Student: How does a binder grip a site where charged arginines and lysines sit among exposed hydrophobic side chains? The target is 5-formyltetrahydrofolate cyclo-ligase from Pectinatus.

Its sequence: MQNKKELRRMMLSSRRSLSSNERNIYSQSITANLINSNIYKEAAHIMAYAAMPDEVQTNMLLEKILADGKTLCIPYITDLKQGLMQAAIIKNINDLVIGTSNILTVSDNNKHYLAPEKLDLIIVPGVAFTPDKYRLGMGGGFYDRFLPQAFNAVYAGIFFSLQQVKTLPLDATDVPLDIIFTENHIWE

The starting minibinder: MLLSREEIEAALERIFERAEAAGSDSPEAIEAAIREAGAYLQEHARLQQTFESGDVWADVDRDGQLFVNYEDEDFYLVGYLEPTEAFLARAR

Predicted structure:
């Protein structure tokens, strides 16, 4: 469907129109909303991504997860073309390294995986979302393939409010989220 | 030197046509093209510009962060380059 690709381009350009200062301020609000929620407080094993420059920034969230004594997992790409990834445990933010395409990941020497069914909470990025908690991802299908394996976890999206759309083109394989946090609203 | 949007889009087209001729199912060839495109943008683009050519598009945001995106039916790749001082001085 050419509409998903076109919508991604449009929404990425819109997200990239924010200044880095605006992104940081909104990301701090999103992080506050998430860490103050019961789903965060009750979670012991959390998967969260290391943000690219235009995404909701996660540096404060990652530090908070570790400071709270919770298990932190980072997505680790195992097959780029098939869209496969694993949950790699990290114990220190300094264990993140620059990987393929300047994406932060864990080093091959330190990777230890958590079985997906052990995850309690998964923080899910995306390009756009709807109020009924569907999202448009980056096109690789990584989360749509991973999330069904993590059948005990809450799927929590974090987005800037400007990423909201009224409708999305949906495929049968698209996995809905359980909750979405933005800087100014929580979609339950 | 700063170039027009059209000149930059033509260059992006040529860069990625070469990579696709080497095999569009090769992520390594596309990643190399993304790096080449990023260096080209650092030499020639202004802040707050968007460029499009086929399966590739690029953004330069207001802070000088550069994004080069590739999406075909099989996979999506993105590269980004942090701005250098030389680029920021020239691109404003």
């Amino acid at each position: 469907m050419q509409n998903k690709k076109e919508l991604r381009r449009m929404m990425l350009s819109s997200r990239r129109s924010l200044s880095s200062n605006e992104r940081n301020i909104y990301s701090q609000s999103i992080t506050a909303n998430l860490i103050n929620s019961n789903i965060y407080k009750e979670a012991a094993h959390i998967m969260a991504y290391a943000a690219m420059p235009d995404e909701v920034q996660t540096n404060m969230l990652l530090e908070k997860i570790l400071a709270d004594g919770k298990t932190l997992c980072i997505p680790y790409i195992t097959d780029l073309k098939q869209g496969l990834m694993q949950a790699a445990i990290i114990k220190n933010i300094n264990d993140l390294v620059i990987g393929t395409s300047n994406i932060l990941t864990v080093s091959d020497n330190n990777k230890h995986y958590l079985a997906p069914e052990k995850l309690d909470l998964i923080i899910v990025p995306g390009v756009a979302f709807t109020p009924d908690k569907y999202r448009l991802g980056m096109g690789g299908g990584f989360y749509d393939r991973f999330l069904p394996q993590a059948f005990n976890a809450v799927y929590a999206g974090i987005f800037f409010s400007l990423q909201q759309v009224k409708t999305l083109p949906l495929d049968a394989t698209d996995v809905p989220l359980d909750i979405i946090f933005t800087e100014n609203h929580i979609w339950e | 030197m700063l170039l027009s949007r059209e000149e930059i889009e033509a260059a992006l087209e040529r860069i990625f046509e070469r990579a696709e001729a080497a095999g569009s199912d090769s992520p390594e060839a596309i990643e190399a093209a993304i790096r080449e495109a990023g260096a080209y943008l650092q030499e020639h683009a202004r802040l707050q510009q968007t460029f499009e050519s086929g399966d590739v598009w690029a953004d330069v945001d207001r802070d000088g962060q550069l994004f080069v995106n590739y999406e075909d039916e099989d996979f999506y790749l993105v590269g980004y380059l942090e701005p250098t001082e030389a680029f920021l001085a020239r691109a404003r």

Tutor: It has to pair charges and cover greasy surface at once. Every structure and binding effect here is computed, with nothing measured. The starting binder presents a sheet and its loops, with acidic side chains meeting target Lys5, Arg8, Arg9, Arg16 and Arg23, and hydrophobic ones reaching target Leu12, Met52, Pro53, Leu80 and Met138. Each mutant makes swaps in the incumbent, the best binder so far, and is compared with it.

Student: What does Arg62→Pro + Gln65→Asn do?

Tutor: The modelled interface improves, and this mutant becomes the incumbent. Loop residue Arg62 hydrogen-bonds to the backbone of target Ser17 and touches Ser19; proline gives up that bond and lies along target Ser17, Leu18 and Ser19. Shortening strand residue 65 loses its contact with target Pro53. Proline may steady the loop, but neither swap is isolated.

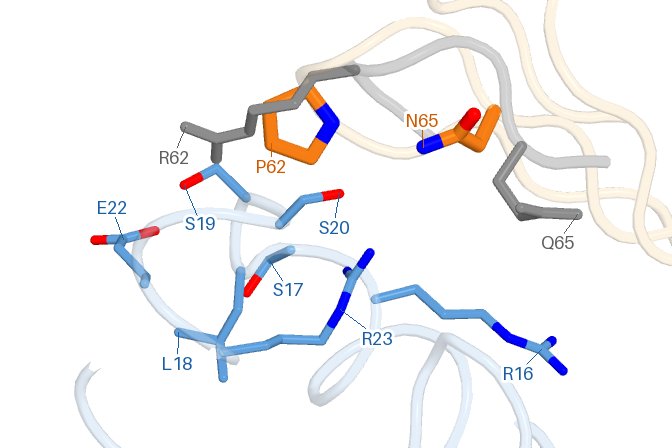
Arg62→Pro + Gln65→Asn near target Ser17 to Ser20, with old side chains gray, new ones orange and target residues blue. The close-ups each come from a single predicted structure, whose polar contacts are dashed; the discussion ignores those that don't recur across predictions.

Student: And Asp63→Ser, in the same loop?

Tutor: It scores below the incumbent. Aspartate touches target Ser19 and hydrogen-bonds to both the backbone and side chain of Ser20. Serine only grazes them, probably because it is too short.

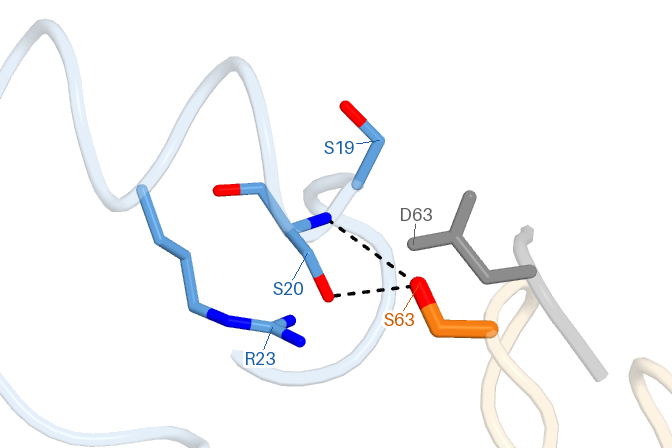
Asp63→Ser beside target Ser19, Ser20 and Arg23.

Student: What about Asp25→Ser + Trp57→Phe?

Tutor: A predicted gain, so both swaps carry forward. Loop position 25 hardly reaches target Lys81 either way. On the second strand, tryptophan rests against target Arg9, while phenylalanine meets both Arg9 and Ser13. Binder Thr50 also gains a hydrogen bond to target Ser13, and binder Val78 contacts target Met52. The smaller ring may let the sheet settle closer.

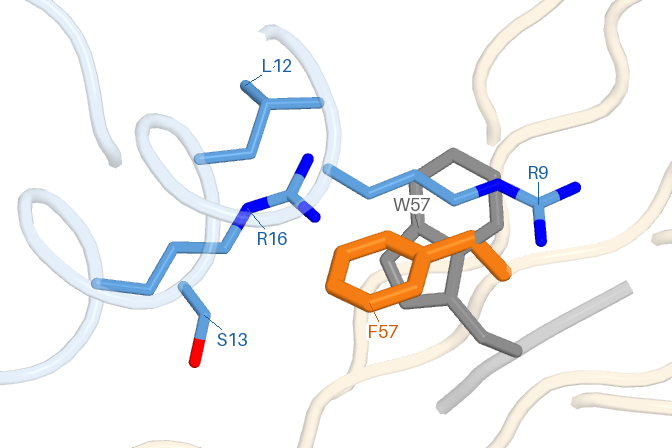
Trp57→Phe among target Arg9, Leu12, Ser13 and Arg16.

Student: How does Phe57→His + Asp74→Ala fare?

Tutor: The modelled interface deteriorates sharply. Histidine stays against target Arg9 and hydrogen-bonds to Ser13, while loop position 74 remains marginal. But the binder shifts: its Pro27 leaves target Leu80 and Lys81, and its Glu31 loses a hydrogen bond to target Ser101. Either swap could be responsible.

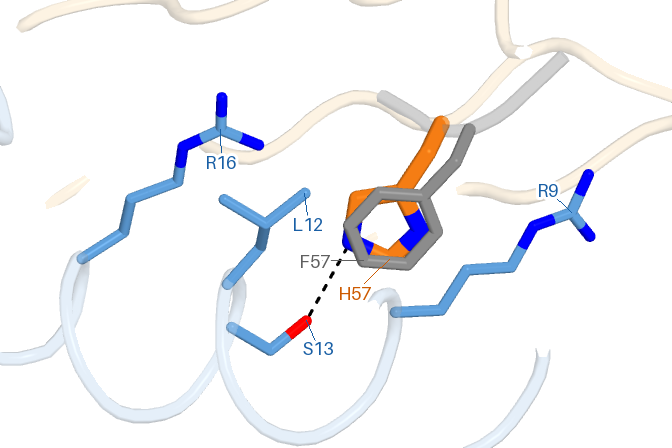
Phe57→His with target Arg9, Leu12, Ser13 and Arg16.

Student: What happens with Glu31→Asp?

Tutor: A large predicted loss. From the binder's second helix, glutamate touches target Thr100 and hydrogen-bonds to Ser101. Aspartate holds no stable contact. Since the charge is the same and the side chain one carbon shorter, reach is a plausible cause.

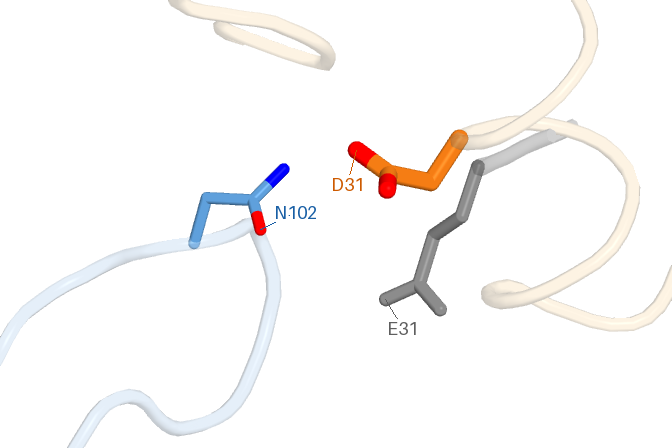
Glu31→Asp near target Asn102, with the old binder overlaid on the new pose.

Student: And Pro27→Leu + Phe57→Met?

Tutor: It scores about level with the incumbent, which stays. Leucine, in the second helix, keeps proline's contact with target Leu80 but drops Lys81. Methionine covers target Arg9 and Ser13, as phenylalanine does, and adds Leu12. Elsewhere a hydrogen bond to target Ser20 appears and one to Ser101 goes. A flexible hydrophobic residue seems tolerable at 57, though the swaps could offset each other.

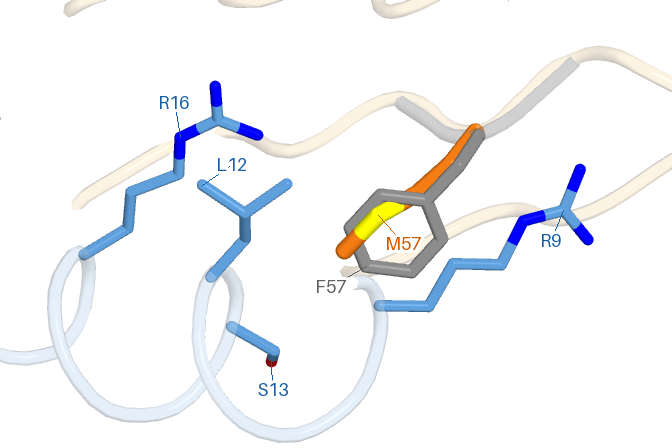
Phe57→Met beside target Arg9, Leu12, Ser13 and Arg16.

Student: What comes of Asp59→Tyr + Tyr76→Arg?

Tutor: This is expected to be a much weaker binder, and it cannot be placed reliably on the target. In the incumbent's sheet, Asp59 forms a salt bridge with target Arg16, and Tyr76 leans on target Met138. Removing an acid and adding a base probably suits this positive site poorly, but there are no trustworthy new contacts to inspect.

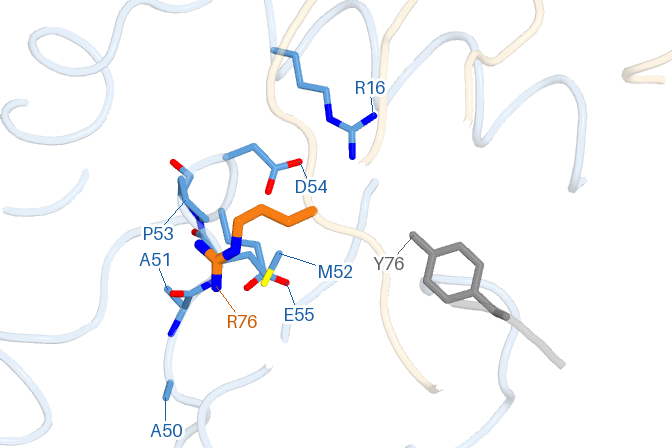
Tyr76→Arg, overlaid on the earlier design's pose, near target Arg16, Met52, Pro53 and Asp54.

Student: What does the reversal Phe57→Trp show?

Tutor: A predicted loss. Tryptophan keeps target Arg9 but loses Ser13, and the contacts of binder Thr50 with target Ser13 and binder Val78 with target Met52 vanish again. With binder Ser25 unchanged, this isolates phenylalanine's advantage over the larger ring.

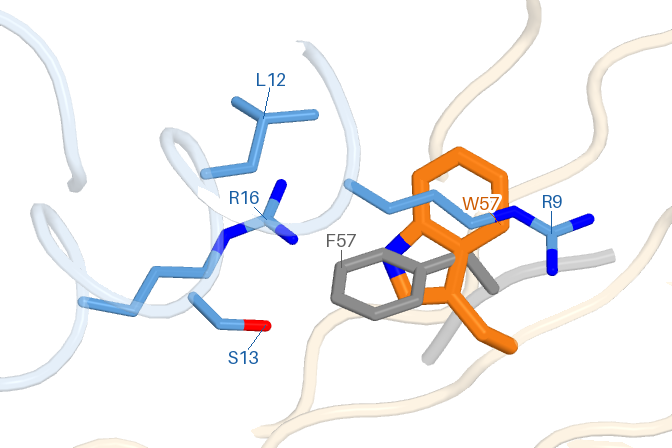
Phe57→Trp among target Arg9, Leu12, Ser13 and Arg16.

Student: How about Phe57→Glu + Phe67→Pro?

Tutor: It scores far below the incumbent, with no dependable bound arrangement. One ring it removes covers target Arg9 and Ser13; the other, on the third strand, covers target Arg16, Pro53 and Asp54. Proline also lacks the backbone NH used in strand pairing, so both packing and the sheet itself may suffer.

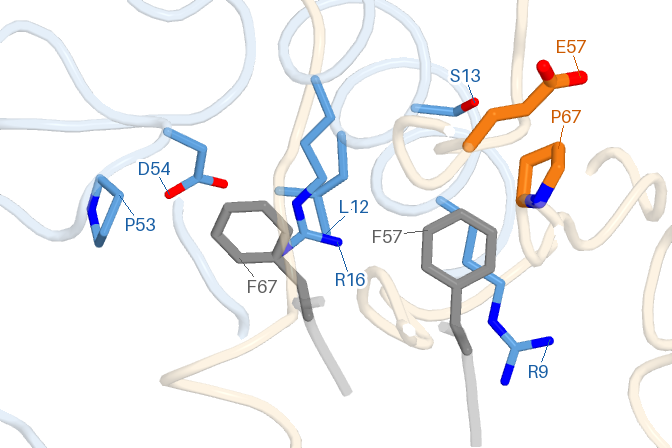
Phe57→Glu + Phe67→Pro, overlaid on the earlier design's pose, near target Arg9, Arg16 and Pro53.

Student: And Ser25→Tyr + Pro62→Ala?

Tutor: The modelled interface deteriorates badly. Tyrosine finds no lasting contact where serine skims target Lys81. Alanine trades proline's fit against target Ser17 and Leu18 for a backbone hydrogen bond with Arg16. Neighbouring binder Asp63 gains a salt bridge to target Arg23, but the second helix loses contacts with target Leu80, Lys81 and Ser101, which may outweigh it.

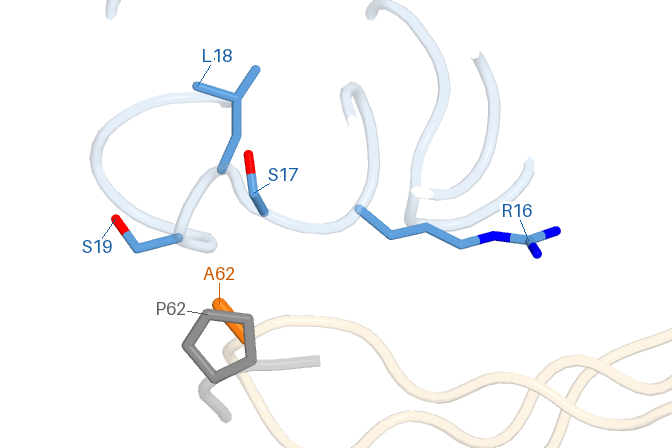
Pro62→Ala alongside target Arg16, Ser17, Leu18 and Ser19.

Student: What does Asp59→Asn + Asn69→Ser do?

Tutor: The prediction is essentially unchanged, and the incumbent stays. Asn59 still lies against target Arg16, with a hydrogen bond replacing the salt bridge. Strand residue 69 loses its own bond to that arginine, and binder Thr50 its bond to target Ser13. Apparently a neutral polar partner at 59 can suffice.

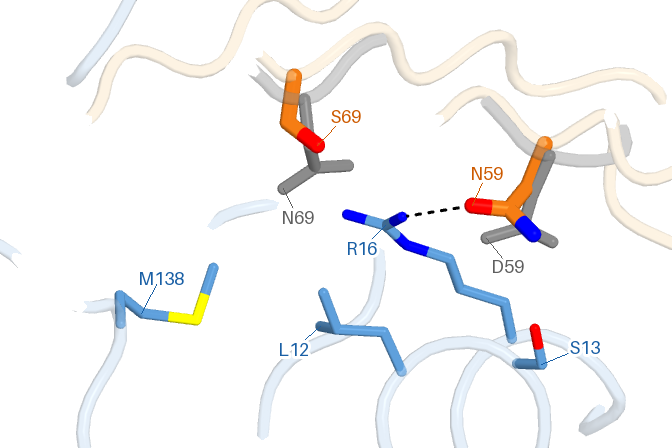
Asp59→Asn + Asn69→Ser with target Leu12, Ser13, Arg16 and Met138.

Student: What about Phe75→Tyr?

Tutor: This mutant is expected to be a stronger binder and becomes the incumbent. Either ring, on the fourth strand, sits against target Leu80 and Lys81. Binder Asp74 now meets that lysine as binder Pro27 leaves it, and binder Asp63 touches target Ser19. The hydroxyl makes no evident hydrogen bond to the target, so the contacts leave the gain largely unexplained.

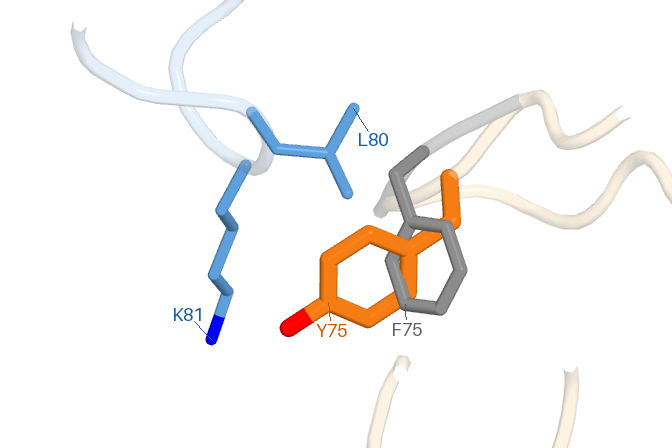
Phe75→Tyr beside target Leu80 and Lys81.

Student: And the same swap elsewhere, Phe57→Tyr?

Tutor: It scores below the incumbent. Phenylalanine there contacts target Arg9 and Leu12; tyrosine keeps the arginine and hydrogen-bonds to target Ser13, but loses the leucine. As the histidine mutant also suggests, nonpolar fit may matter more here than an added hydrogen bond.

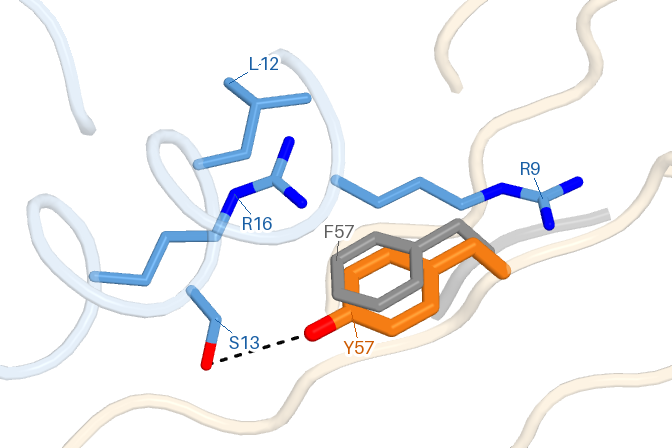
Phe57→Tyr among target Arg9, Leu12, Ser13 and Arg16.

Student: How does Glu52→Thr + Asp61→Glu fare?

Tutor: The predicted loss is large. Threonine, on the first strand, forfeits the salt bridge to target Arg9. Glu61 keeps aspartate's bridge to target Arg23 and reaches Arg16, but the adjoining binder loop loses contacts with target Ser17, Leu18 and Ser19. The missing charge, the disturbed loop or both could matter.

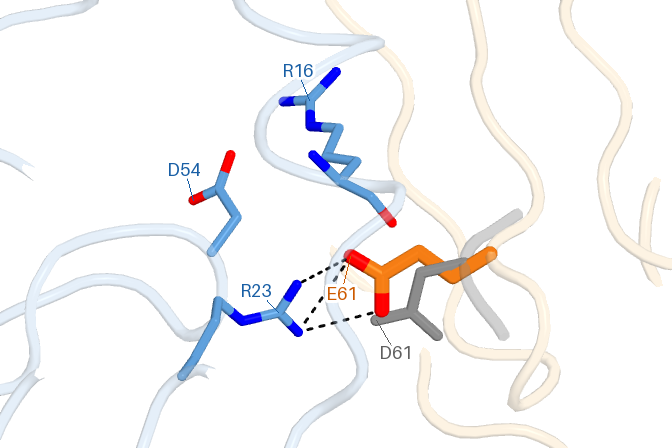
Asp61→Glu near target Arg16, Arg23 and Asp54.

Student: What happens with Glu31→Pro?

Tutor: The modelled interface deteriorates. In this incumbent, glutamate only brushes target Thr100 and Ser101, so proline's lack of contact explains little. Binder Pro27 also leaves target Leu80, perhaps because the new proline distorts their shared helix.

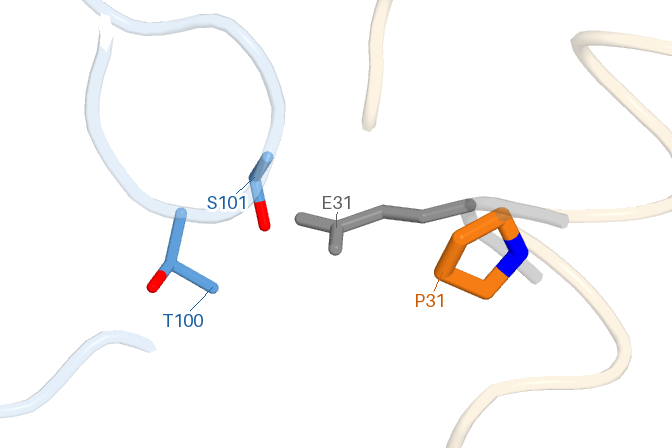
Glu31→Pro beside target Thr100 and Ser101.

Student: And Asp59→Gly?

Tutor: It scores far below the incumbent. Glycine loses both the salt bridge and the packing with target Arg16. The binder shifts, and its Phe67 comes off target Pro53 and Asp54. Unlike asparagine, glycine offers the arginine no side chain, and it may also loosen the strand.

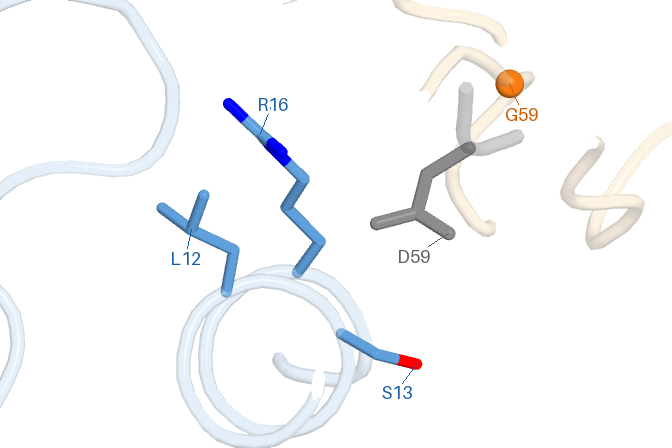
Asp59→Gly with target Leu12, Ser13 and Arg16.

Student: What does Glu71→Arg do?

Tutor: It is expected to make a far weaker binder. On the third strand, Glu71 forms a salt bridge with target Arg8 and lies against Lys5, hydrogen-bonding to it through its own backbone. Arginine keeps none of this, and binder Gly54 loses its backbone bond to target Arg9. Repulsion between like charges is the likely reason.

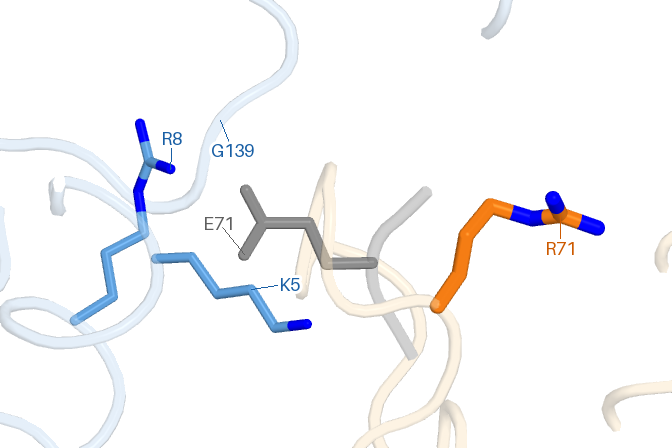
Glu71→Arg near target Lys5, Arg8 and Gly139.

Student: How about Glu31→Gln + Leu77→Arg?

Tutor: Another large predicted loss. Glutamine loses glutamate's faint touch on target Thr100 and Ser101. Arginine, on the fourth strand, gives up leucine's contact with target Leu80, which binder Pro27 also leaves. A charge probably suits that hydrophobic spot poorly, though position 31 is sensitive too.

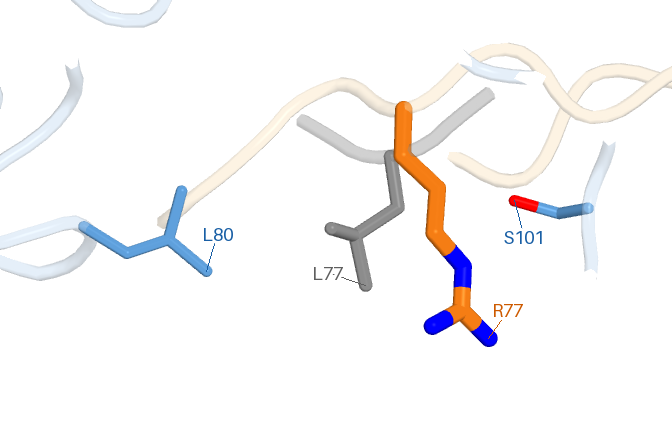
Leu77→Arg beside target Leu80 and Ser101.

Student: Which design comes out best overall?

Tutor: The one carrying Asp25→Ser + Trp57→Phe + Arg62→Pro + Gln65→Asn + Phe75→Tyr. It scores far above the start, and its interface is predicted with confidence.

Its sequence: MLLSREEIEAALERIFERAEAAGSSSPEAIEAAIREAGAYLQEHARLQQTFESGDVFADVDPDGNLFVNYEDEDYYLVGYLEPTEAFLARAR

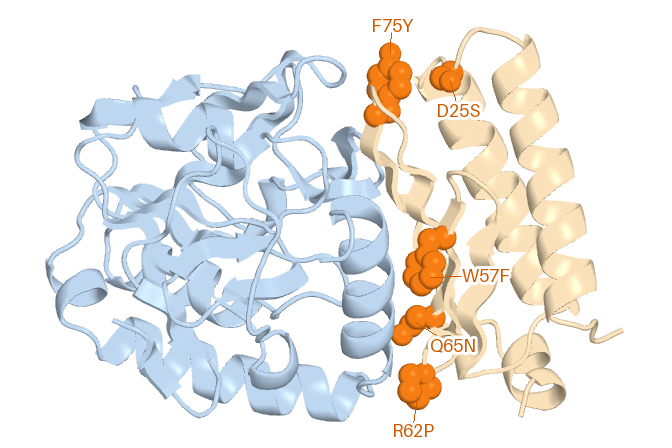
The final complex, with the target pale blue, the binder pale orange and side chains that differ from the start as orange spheres.

Student: So what does this target want from a binder?

Tutor: The predictions favor acids facing its positive residues: binder Glu71 for target Lys5 and Arg8, and Asp59 for target Arg16, where asparagine also seems tolerable. Binder Glu52, Asp55 and Asp61 pair with target Arg9, Lys5 and Arg23 respectively, though their separate worth is untested.

For packing, they favor a medium-sized nonpolar residue at binder position 57, with phenylalanine ahead of tryptophan and tyrosine, but tyrosine over phenylalanine at 75. The best design also keeps Phe67 over target Arg16 and Pro53, Tyr76 on target Met138 and Leu77 on target Leu80. Along target Ser17 to Ser20, the favored binder loop has Asp63 for hydrogen bonds and Pro62, whose benefit appears together with Asn65. In the second helix, Glu31 does better than aspartate or proline.

They argue against reversing the charge at binder position 71, removing the side chain at 59 or shortening 63 and, less certainly, against proline at 67 or arginine at 76 or 77. Several mutants gain a hydrogen bond and still score below the incumbent, so weigh each new contact against what the rest of the interface gives up.